# Substitutions in a minibinder against a vacuolar ATPase F subunit

The target is the vacuolar H+-transporting two-sector ATPase F subunit from Betaproteobacteria.

Target sequence: MTGPVYIGDEISAAGWRLTGVRVSTPGPGRETEAFASARGRASLVLVSAAVAARIDAAALSTAAGALTPLMLVLPDPQGEVETPGLAGRLRTQLGLEG

Starting binder: STEELEELVKDLIRLPKKYTEARKKYGPSEYMEETILELFEKIIKVLKKQGEDDLEKELKKAKRDFIEEALESQ

Modelled complex:
């Protein structure tokens, strides 16, 4: 099947699941295995920062250098974390600098 | 290859649309919006480097639509 894969905890995964993203929630010690599996079955792999910290560095380095599958490491979604400059980033992307 | 890049573009065309549908029902998520924006930026950069002009144009349009939708909802 096609589509992105998200790797992280169950709570964060729930949100991505609603957008049609396939999810993987590995237990402790299973992070590198889950990552390798996701890379074999998706063109786009999203990895939480917490999980990425527990993946073998060599595996992450290989993925970061590959054109496809594309990997993006995401901050953990905590709801209390403010994202400074988001509005500015959106305006810049539209060419609306103020 | 071009086929691999087309699959990435298809994923990034569909993902923002699915997100927009979910936002109407469950509310906005800055986390997901930032993630989608970062994906647009990364994949557009790859398409530029690979000389994929048609795919780049298609994805830039999708990015603009996503950003406009997100700003209108704030």
């Amino acid at each position: 099947m096609t589509g992105p894969v998200y790797i992280g905890d169950e709570i964060s995964a729930a949100g991505w699941r609603l957008t049609g993203v396939r999810v993987s929630t590995p237990g402790p010690g299973r992070e590198t295995e889950a990552f390798a599996s996701a890379r074999g079955r998706a063109s786009l792999v999203l990895v939480s920062a917490a999980v990425a910290a527990r993946i073998d560095a060599a595996a992450l380095s290989t993925a970061a250098g590959a054109l496809t599958p594309l990997m993006l490491v995401l901050p953990d979604p905590q709801g209390e974390v403010e994202t400074p400059g988001l509005a500015g980033r959106l305006r810049t992307q539209l060419g609306l600098e103020g | 290859s071009t086929e691999e890049l087309e699959e990435l573009v298809k994923d990034l065309i569909r993902l923002p649309k699915k997100y927009t549908e979910a936002r109407k029902k469950y509310g906005p998520s800055e986390y997901m919006e930032e993630t989608i924006l970062e994906l647009f930026e990364k994949i557009i950069k790859v398409l530029k480097k690979q000389g994929e002009d048609d795919l780049e144009k298609e994805l830039k349009k999708a990015k603009r639509d996503f950003i406009e939708e997100a700003l209108e909802s704030q």

All structures and effects described here come from a prediction model, and real binding may differ.

## p.Glu4Asp, p.Glu30Met and p.Leu71Val

Binder Glu4, in helix 1, hydrogen-bonds to target Thr68, while Glu30 in helix 2 and Leu71 in helix 3 have no lasting contacts. How do these three substitutions fare?

The variant scores below the parent sequence, the best design so far, which is replaced only when a variant outscores it. Asp4 only grazes target Met1, Ser43 and Thr68, and the other two stay out of contact. The lost hydrogen bond may contribute.

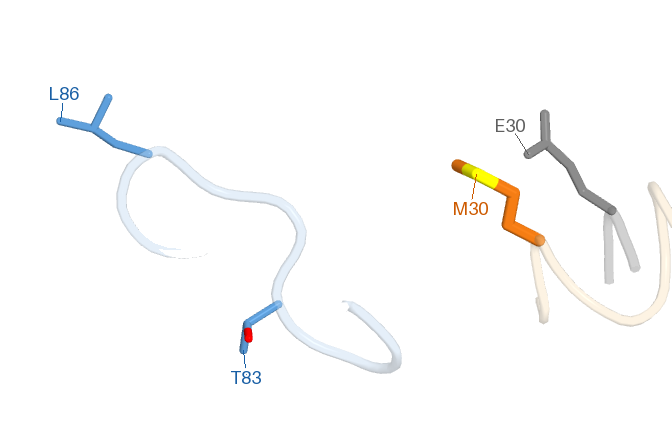
p.Glu30Met near target Thr83 and Leu86, with the old side chain gray, the new one orange and target residues blue. In every panel, a dashed line is a polar contact in that particular model; the text goes by what most predictions agree on, which may be fewer bonds.

## p.Tyr26Glu and p.Glu41Asp

Binder Tyr26 rests against target Leu18, and Glu41 has no regular partner. What follows from making one acidic and shortening the other?

Binding is predicted to weaken greatly. Glu26 still reaches Leu18, but a carboxylate probably covers a leucine less well than a ring does. Asp41 touches nothing, though aspartate's poorer fit to helices could also matter.

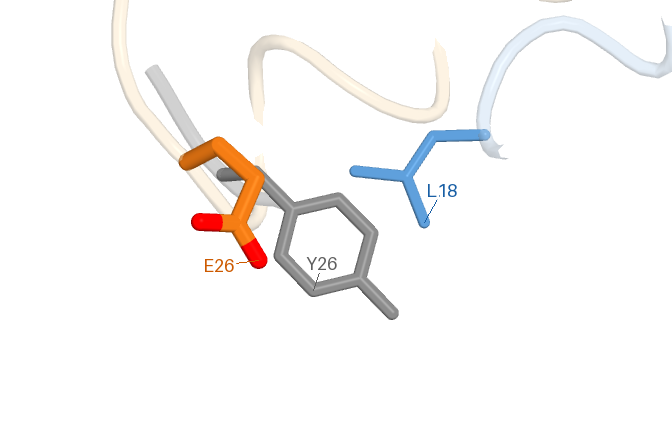
p.Tyr26Glu beside target Leu18.

## p.Leu8Ile and p.Glu38Asp

Binder Leu8 lies against target Ser43, Leu44 and Leu70, and Glu38 against Leu72. Do these conservative substitutions matter?

The score hardly moves. Ile8 keeps all three partners, suggesting that either aliphatic shape fits. Asp38 leaves Leu72 and skims target Leu74 and Pro75, while binder Ile43 picks up Leu72.

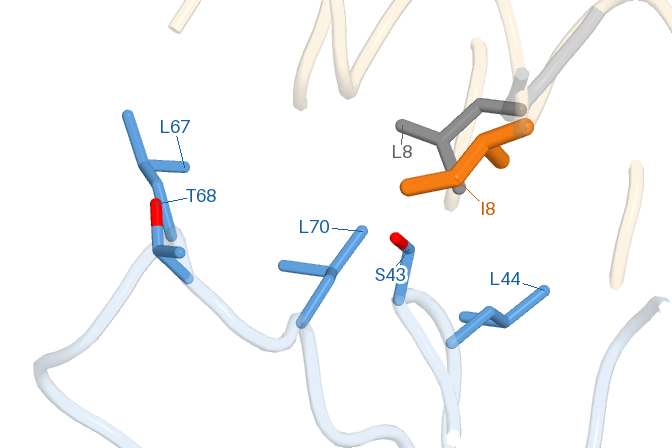
p.Leu8Ile among target Ser43, Leu44 and Leu70.

## p.Glu7Lys and p.Glu41Asp

Binder Glu7 just brushes target Ser43. What happens when its charge is reversed and the unengaged Glu41 is shortened?

This variant scores far below the parent sequence. Neither new residue holds a contact. Binder Glu30 and Glu34 gain salt bridges to target Arg89, while Tyr31 stops packing against target Pro75. These changes do not explain so large a drop.

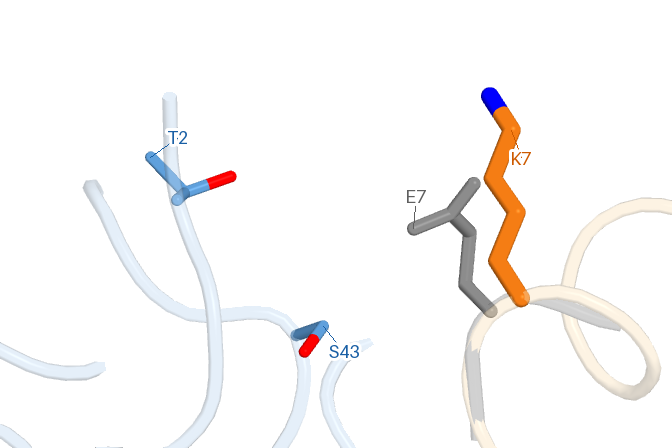
p.Glu7Lys near target Thr2 and Ser43.

## p.Glu34Asn and p.Glu41Asp

Neither of these helix 2 glutamates consistently touches the target. What does shortening both do?

The variant is predicted to bind more weakly, although both positions remain out of contact. Asparagine and aspartate may destabilize the helix. Every variant with Asp41 has lost ground, but none tests it alone.

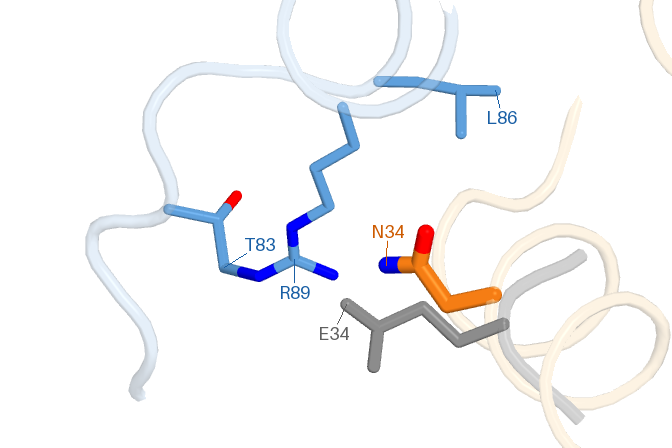
p.Glu34Asn near target Thr83, Leu86 and Arg89.

## p.Glu34Gln, p.Glu38Pro and p.Ile67Phe

Of these binder residues, only Glu38 has a settled contact, with target Leu72. How does the complex respond?

It scores far below the parent sequence. The binder shifts, none of the new residues engages, and its Tyr31 loses the hydrogen bond to the backbone of target Pro75. Proline, which lacks a backbone NH, plausibly disrupts helix 2, though its effect is not isolated.

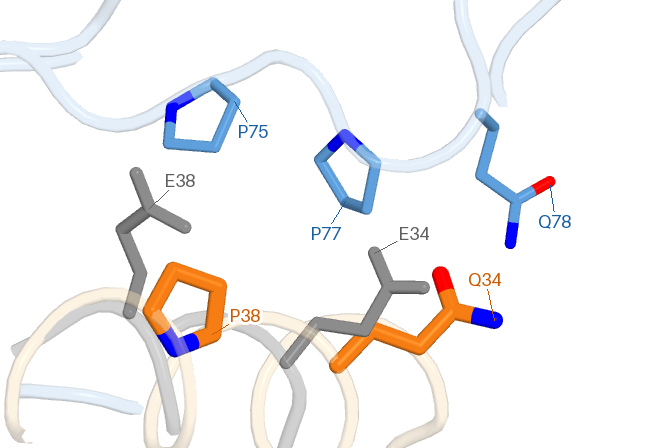
p.Glu34Gln and p.Glu38Pro near target Pro75, Pro77 and Gln78, with the old binder overlaid on the new pose.

## p.Glu7Arg

What if binder Glu7, at the edge of target Ser43, becomes arginine with nothing else changed?

The substitution is predicted to weaken binding. Arg7 leans on target Thr2, but binder Leu39 loses target Leu44 and Leu72. Together with the lysine variant, this suggests that positive charge is poorly suited here.

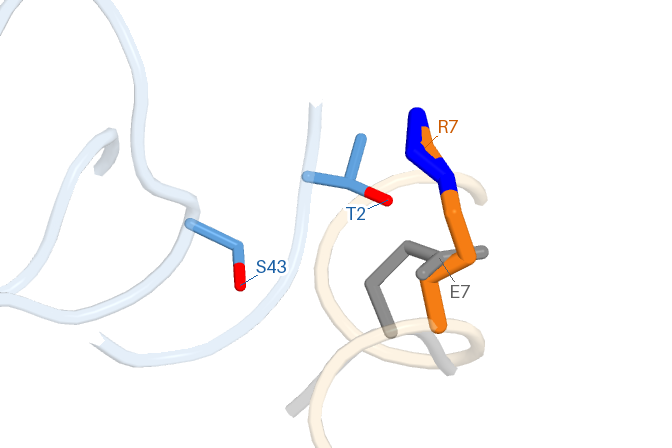
p.Glu7Arg beside target Thr2 and Ser43.

## p.Leu5Met, p.Thr35Val and p.Lys42His

Binder Leu5 meets target Leu67, Thr35 meets Trp16 and Leu74, and Lys42 lies along Leu72. What comes of replacing all three?

The result scores below the parent sequence. Val35 keeps both partners, but Met5 only skims target Leu67 and Thr68, and His42 leaves Leu72 for a faint contact with Leu70. Histidine may lack the reach of lysine's long aliphatic stem.

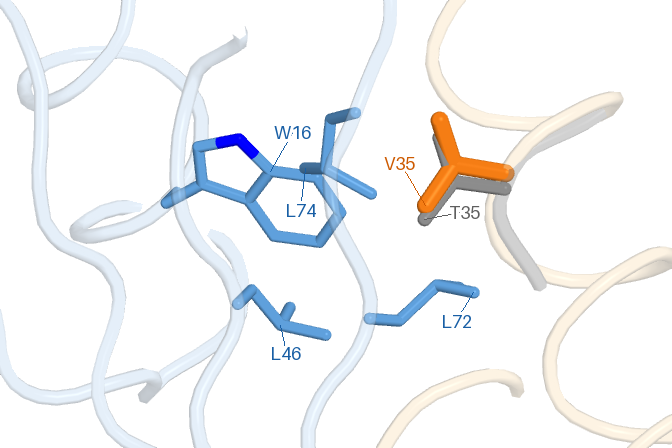
p.Thr35Val among target Trp16, Leu46, Leu72 and Leu74.

## p.Lys63Gln

Binder Lys63, in helix 3, has no persistent target contact. Does removing its charge make a difference?

The variant is predicted to bind more tightly and becomes the parent sequence. Gln63 has no persistent contact at this stage either, so the contacts leave the gain unexplained.

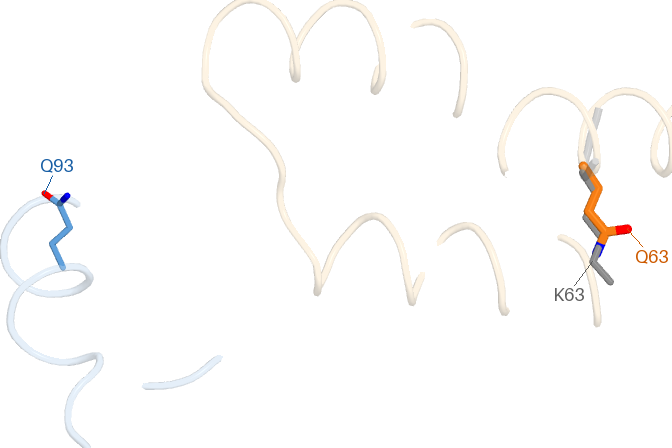
p.Lys63Gln near target Gln93.

## p.Lys18Asn, p.Thr35Ile and p.Gln50Glu

Binder Lys18 touches target Thr19, Thr35 touches Trp16 and Leu74, and Gln50 touches Leu67. How does this combination compare?

It scores above the parent sequence, and all three substitutions carry forward. Each position keeps its partners, and Asn18 adds a hydrogen bond to the Thr19 backbone. That bond may help, as may the larger nonpolar surface of Ile35, but their shares cannot be separated.

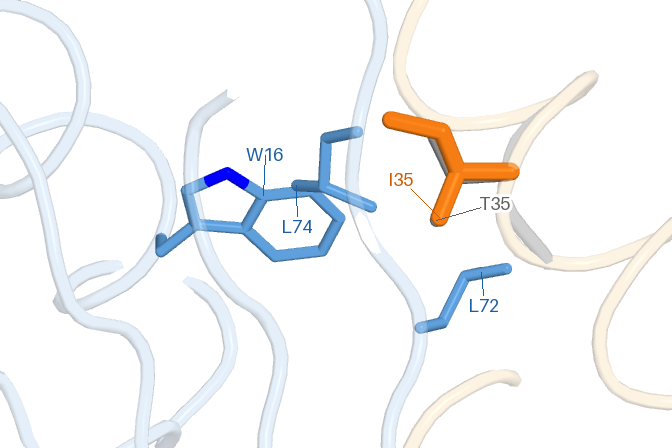
p.Thr35Ile beside target Trp16, Leu72 and Leu74, with the old binder overlaid on the new pose.

## p.Leu5Val and p.Glu30Ala

Binder Leu5 contacts target Leu67, and Glu30 now contacts Leu86. What is the effect of trimming both?

Predicted binding is essentially unchanged. Val5 merely brushes target Thr68, and Ala30 hardly reaches Leu86, so neither original contact seems to bear much weight.

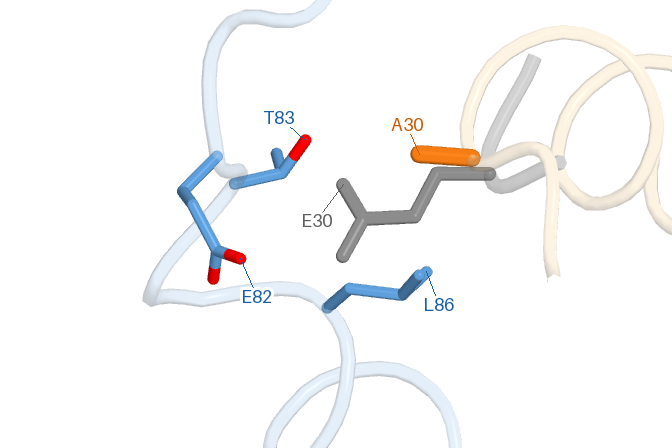
p.Glu30Ala near target Glu82, Thr83 and Leu86.

## p.Leu5Asp and p.Glu34Asp

Binder Leu5 sits on target Leu67, and Glu34 now forms a salt bridge with Arg89. What happens with aspartate at both?

The variant scores about level with the parent sequence, which stays. Asp5 grazes target Thr68, and Asp34 loses the bridge. Both contacts appear dispensable, perhaps because they lie at the rim.

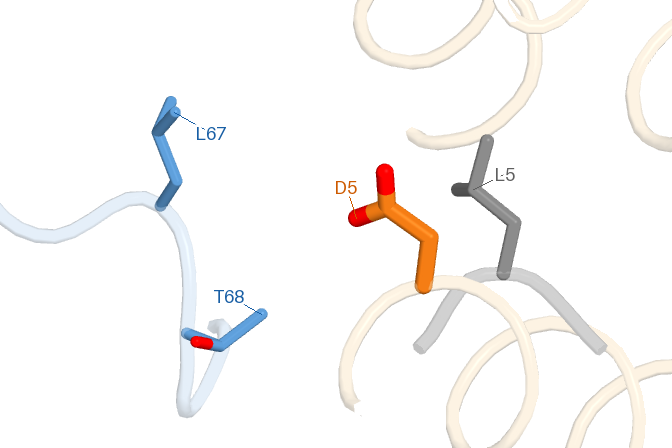
p.Leu5Asp near target Leu67 and Thr68.

## p.Leu15Val and p.Ile35Tyr

Binder Leu15 lightly touches target Thr19 and Val21, while Ile35 sits against Trp16 and Leu74. How does shrinking one and enlarging the other turn out?

Much weaker binding is predicted. Val15 makes only glancing contacts. Tyr35 keeps both partners, reaches target Pro77 and hydrogen-bonds to the Pro75 backbone, while binder Tyr31 loses its hold on Pro75. The new ring may be crowding out its neighbor.

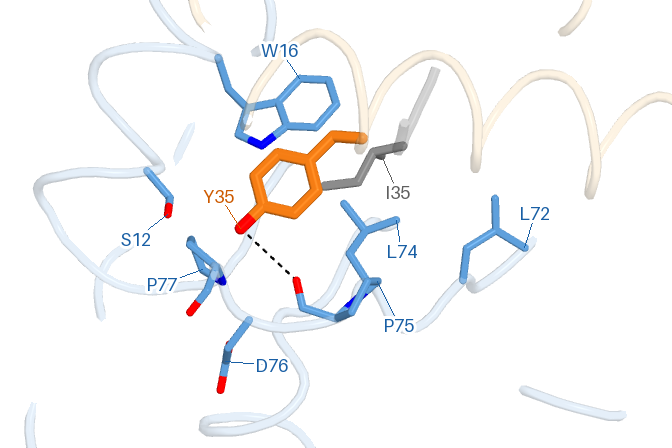
p.Ile35Tyr among target Trp16, Leu74, Pro75 and Pro77.

## p.Asp11Lys and p.Tyr19Phe

Binder Asp11 nestles against target Gly3 and Pro4, and Tyr19 against Thr19. What do a charge reversal and the removal of a hydroxyl bring?

The variant scores far below the parent sequence, and the model cannot place it reliably. With no trustworthy contacts to read, either substitution could be responsible.

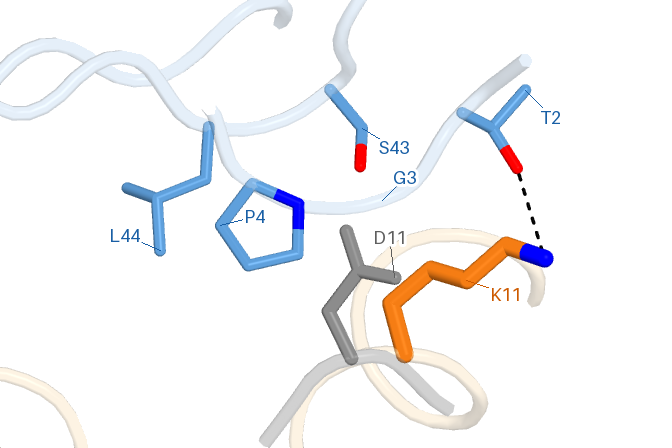
p.Asp11Lys near target Gly3, Pro4 and Ser43.

## p.Met32Tyr and p.Leu37Tyr

Binder Met32 covers target Gly15 and Trp16, and Leu37 now meets Leu90. How do two tyrosines compare?

The pair is predicted to weaken binding sharply. Tyr32 retains both partners, but Tyr37 loses Leu90. Rigid rings may fit these helical surfaces less well than the more adaptable originals.

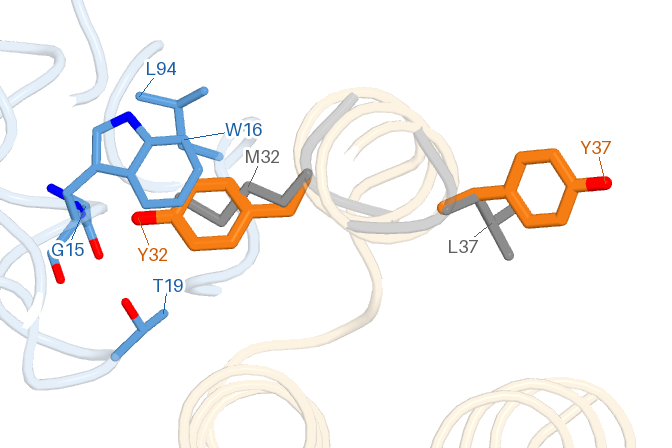
p.Met32Tyr and p.Leu37Tyr with target Gly15, Trp16, Thr19 and Leu94, the old binder overlaid on the new pose.

## p.Tyr26Trp, p.Glu33Met and p.Ile67Lys

Binder Tyr26 contacts target Leu18, Glu33 skims Leu86, and Ile67 now rests on Leu90 and Leu94. Where does this variant land?

It scores much like the parent sequence and is set aside. Trp26 keeps Leu18, Met33 settles onto Leu86, and Lys67 keeps both leucines while hydrogen-bonding to target Gln93. The added contacts bring no net gain, perhaps because these sites are already adequately covered.

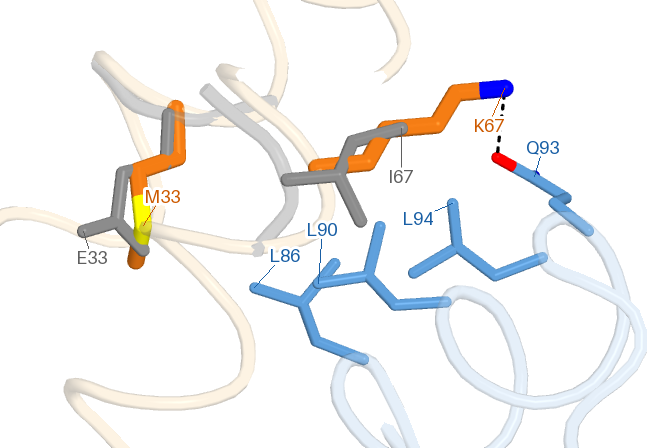
p.Ile67Lys and p.Glu33Met along target Leu86, Leu90, Gln93 and Leu94.

## p.Leu8Ser

Binder Leu8 spans target Ser43, Leu44 and Leu70. What does a small polar residue do here?

This variant is predicted to bind far more weakly. Ser8 hydrogen-bonds to the Ser43 backbone and still touches Leu70, but loses Leu44, as does binder Leu39. Since isoleucine is tolerated, the position probably needs nonpolar bulk that a hydrogen bond cannot replace.

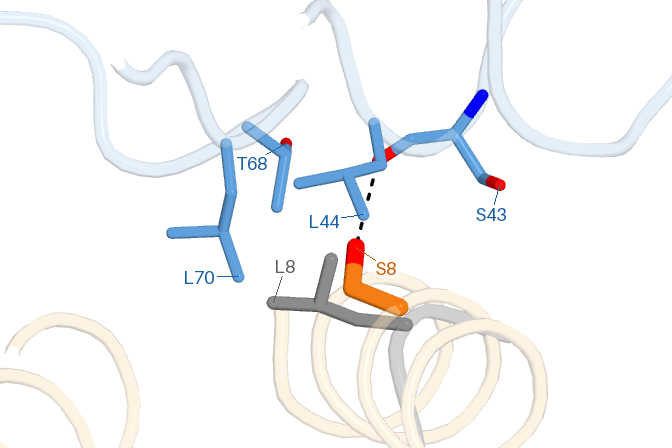
p.Leu8Ser among target Ser43, Leu44 and Leu70.

## p.Glu4Lys and p.Ala22Val

Binder Glu4 hydrogen-bonds to target Thr68, and Ala22 touches Leu18. What results from reversing the first's charge and enlarging the second?

The substitutions are predicted to strengthen binding, and both enter the parent sequence. Lys4 stays against Thr68 without the hydrogen bond, so that bond appears nonessential. Val22 covers target Thr19 as well as Leu18, a plausible but unisolated source of the gain.

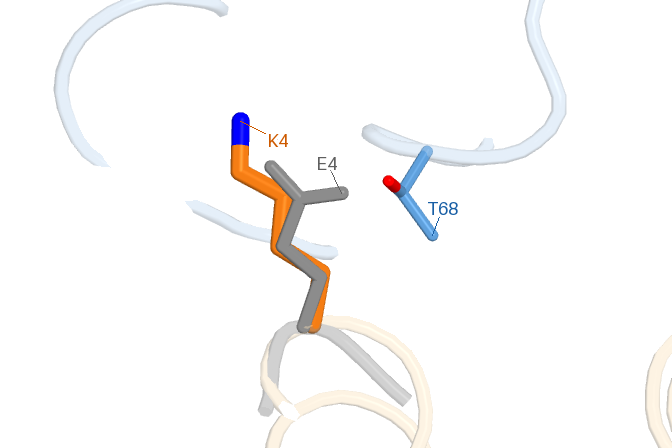
p.Glu4Lys beside target Thr68.

## p.Glu34Asp

Binder Glu34 lies on target Leu86 and pairs with Arg89. What does shortening it alone do?

The score stays about the same, and the parent sequence is kept. Asp34 loses both contacts, the binder shifts, and its Leu37 and Ile67 leave target Leu90. This edge of the interface seems able to loosen at little cost.

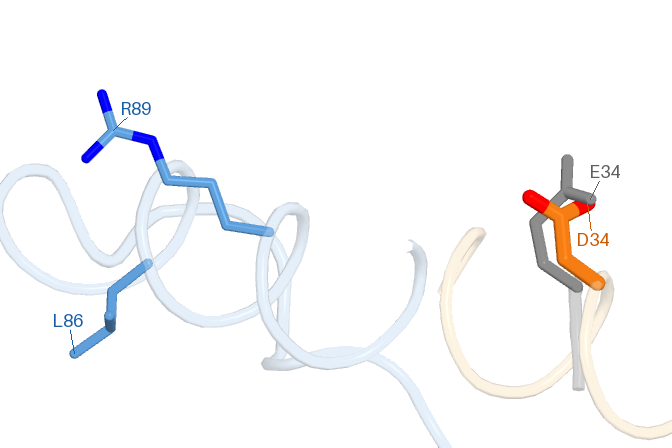
p.Glu34Asp near target Leu86 and Arg89.

## The final design

The best design carries p.Glu4Lys, p.Lys18Asn, p.Ala22Val, p.Thr35Ile, p.Gln50Glu and p.Lys63Gln. It scores far above the starting binder, with a confidently predicted interface.

Final binder: STEKLEELVKDLIRLPKNYTEVRKKYGPSEYMEEIILELFEKIIKVLKKEGEDDLEKELKKAQRDFIEEALESQ

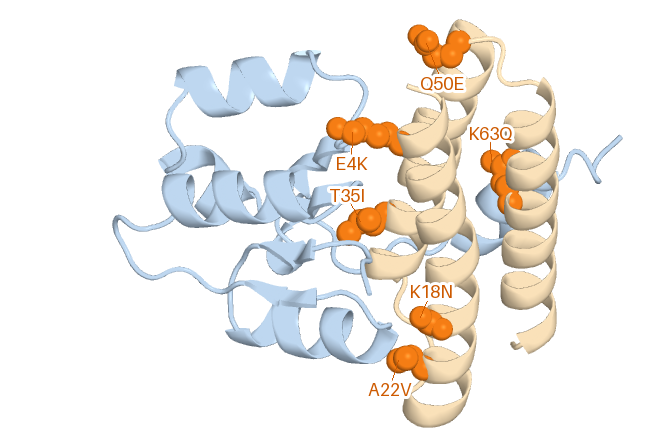
The final complex, with the target pale blue, the binder pale orange and side chains that differ from the start as orange spheres.

## What the target wants

The predictions favor aliphatic side chains over the target's strand leucines: leucine or isoleucine at binder position 8, Leu39 on target Leu44, Leu46 and Leu72, and Ile43 on Leu70. Around target Trp16, they favor binder Met32 and Ile35, leaving Tyr31 room to bond to the backbone of target Pro75. Target Leu18 and Thr19 suit an aromatic ring at binder position 26, a compact Val22 and the hydrogen-bonding Asn18.

In the final model, binder Leu37, Ile67 and Leu71 cover target Leu90, while Glu41 and Gln63 hydrogen-bond to target Gln93. Binder positions 5 and 30 look permissive, and the Glu34 salt bridge optional.

The predictions disfavor serine at binder position 8 and positive charge at 7. Less certainly, because they appear only in combinations, they argue against proline at 38, aspartate at 41, glutamate at 26, lysine at 11 and tyrosine at 32, 35 or 37.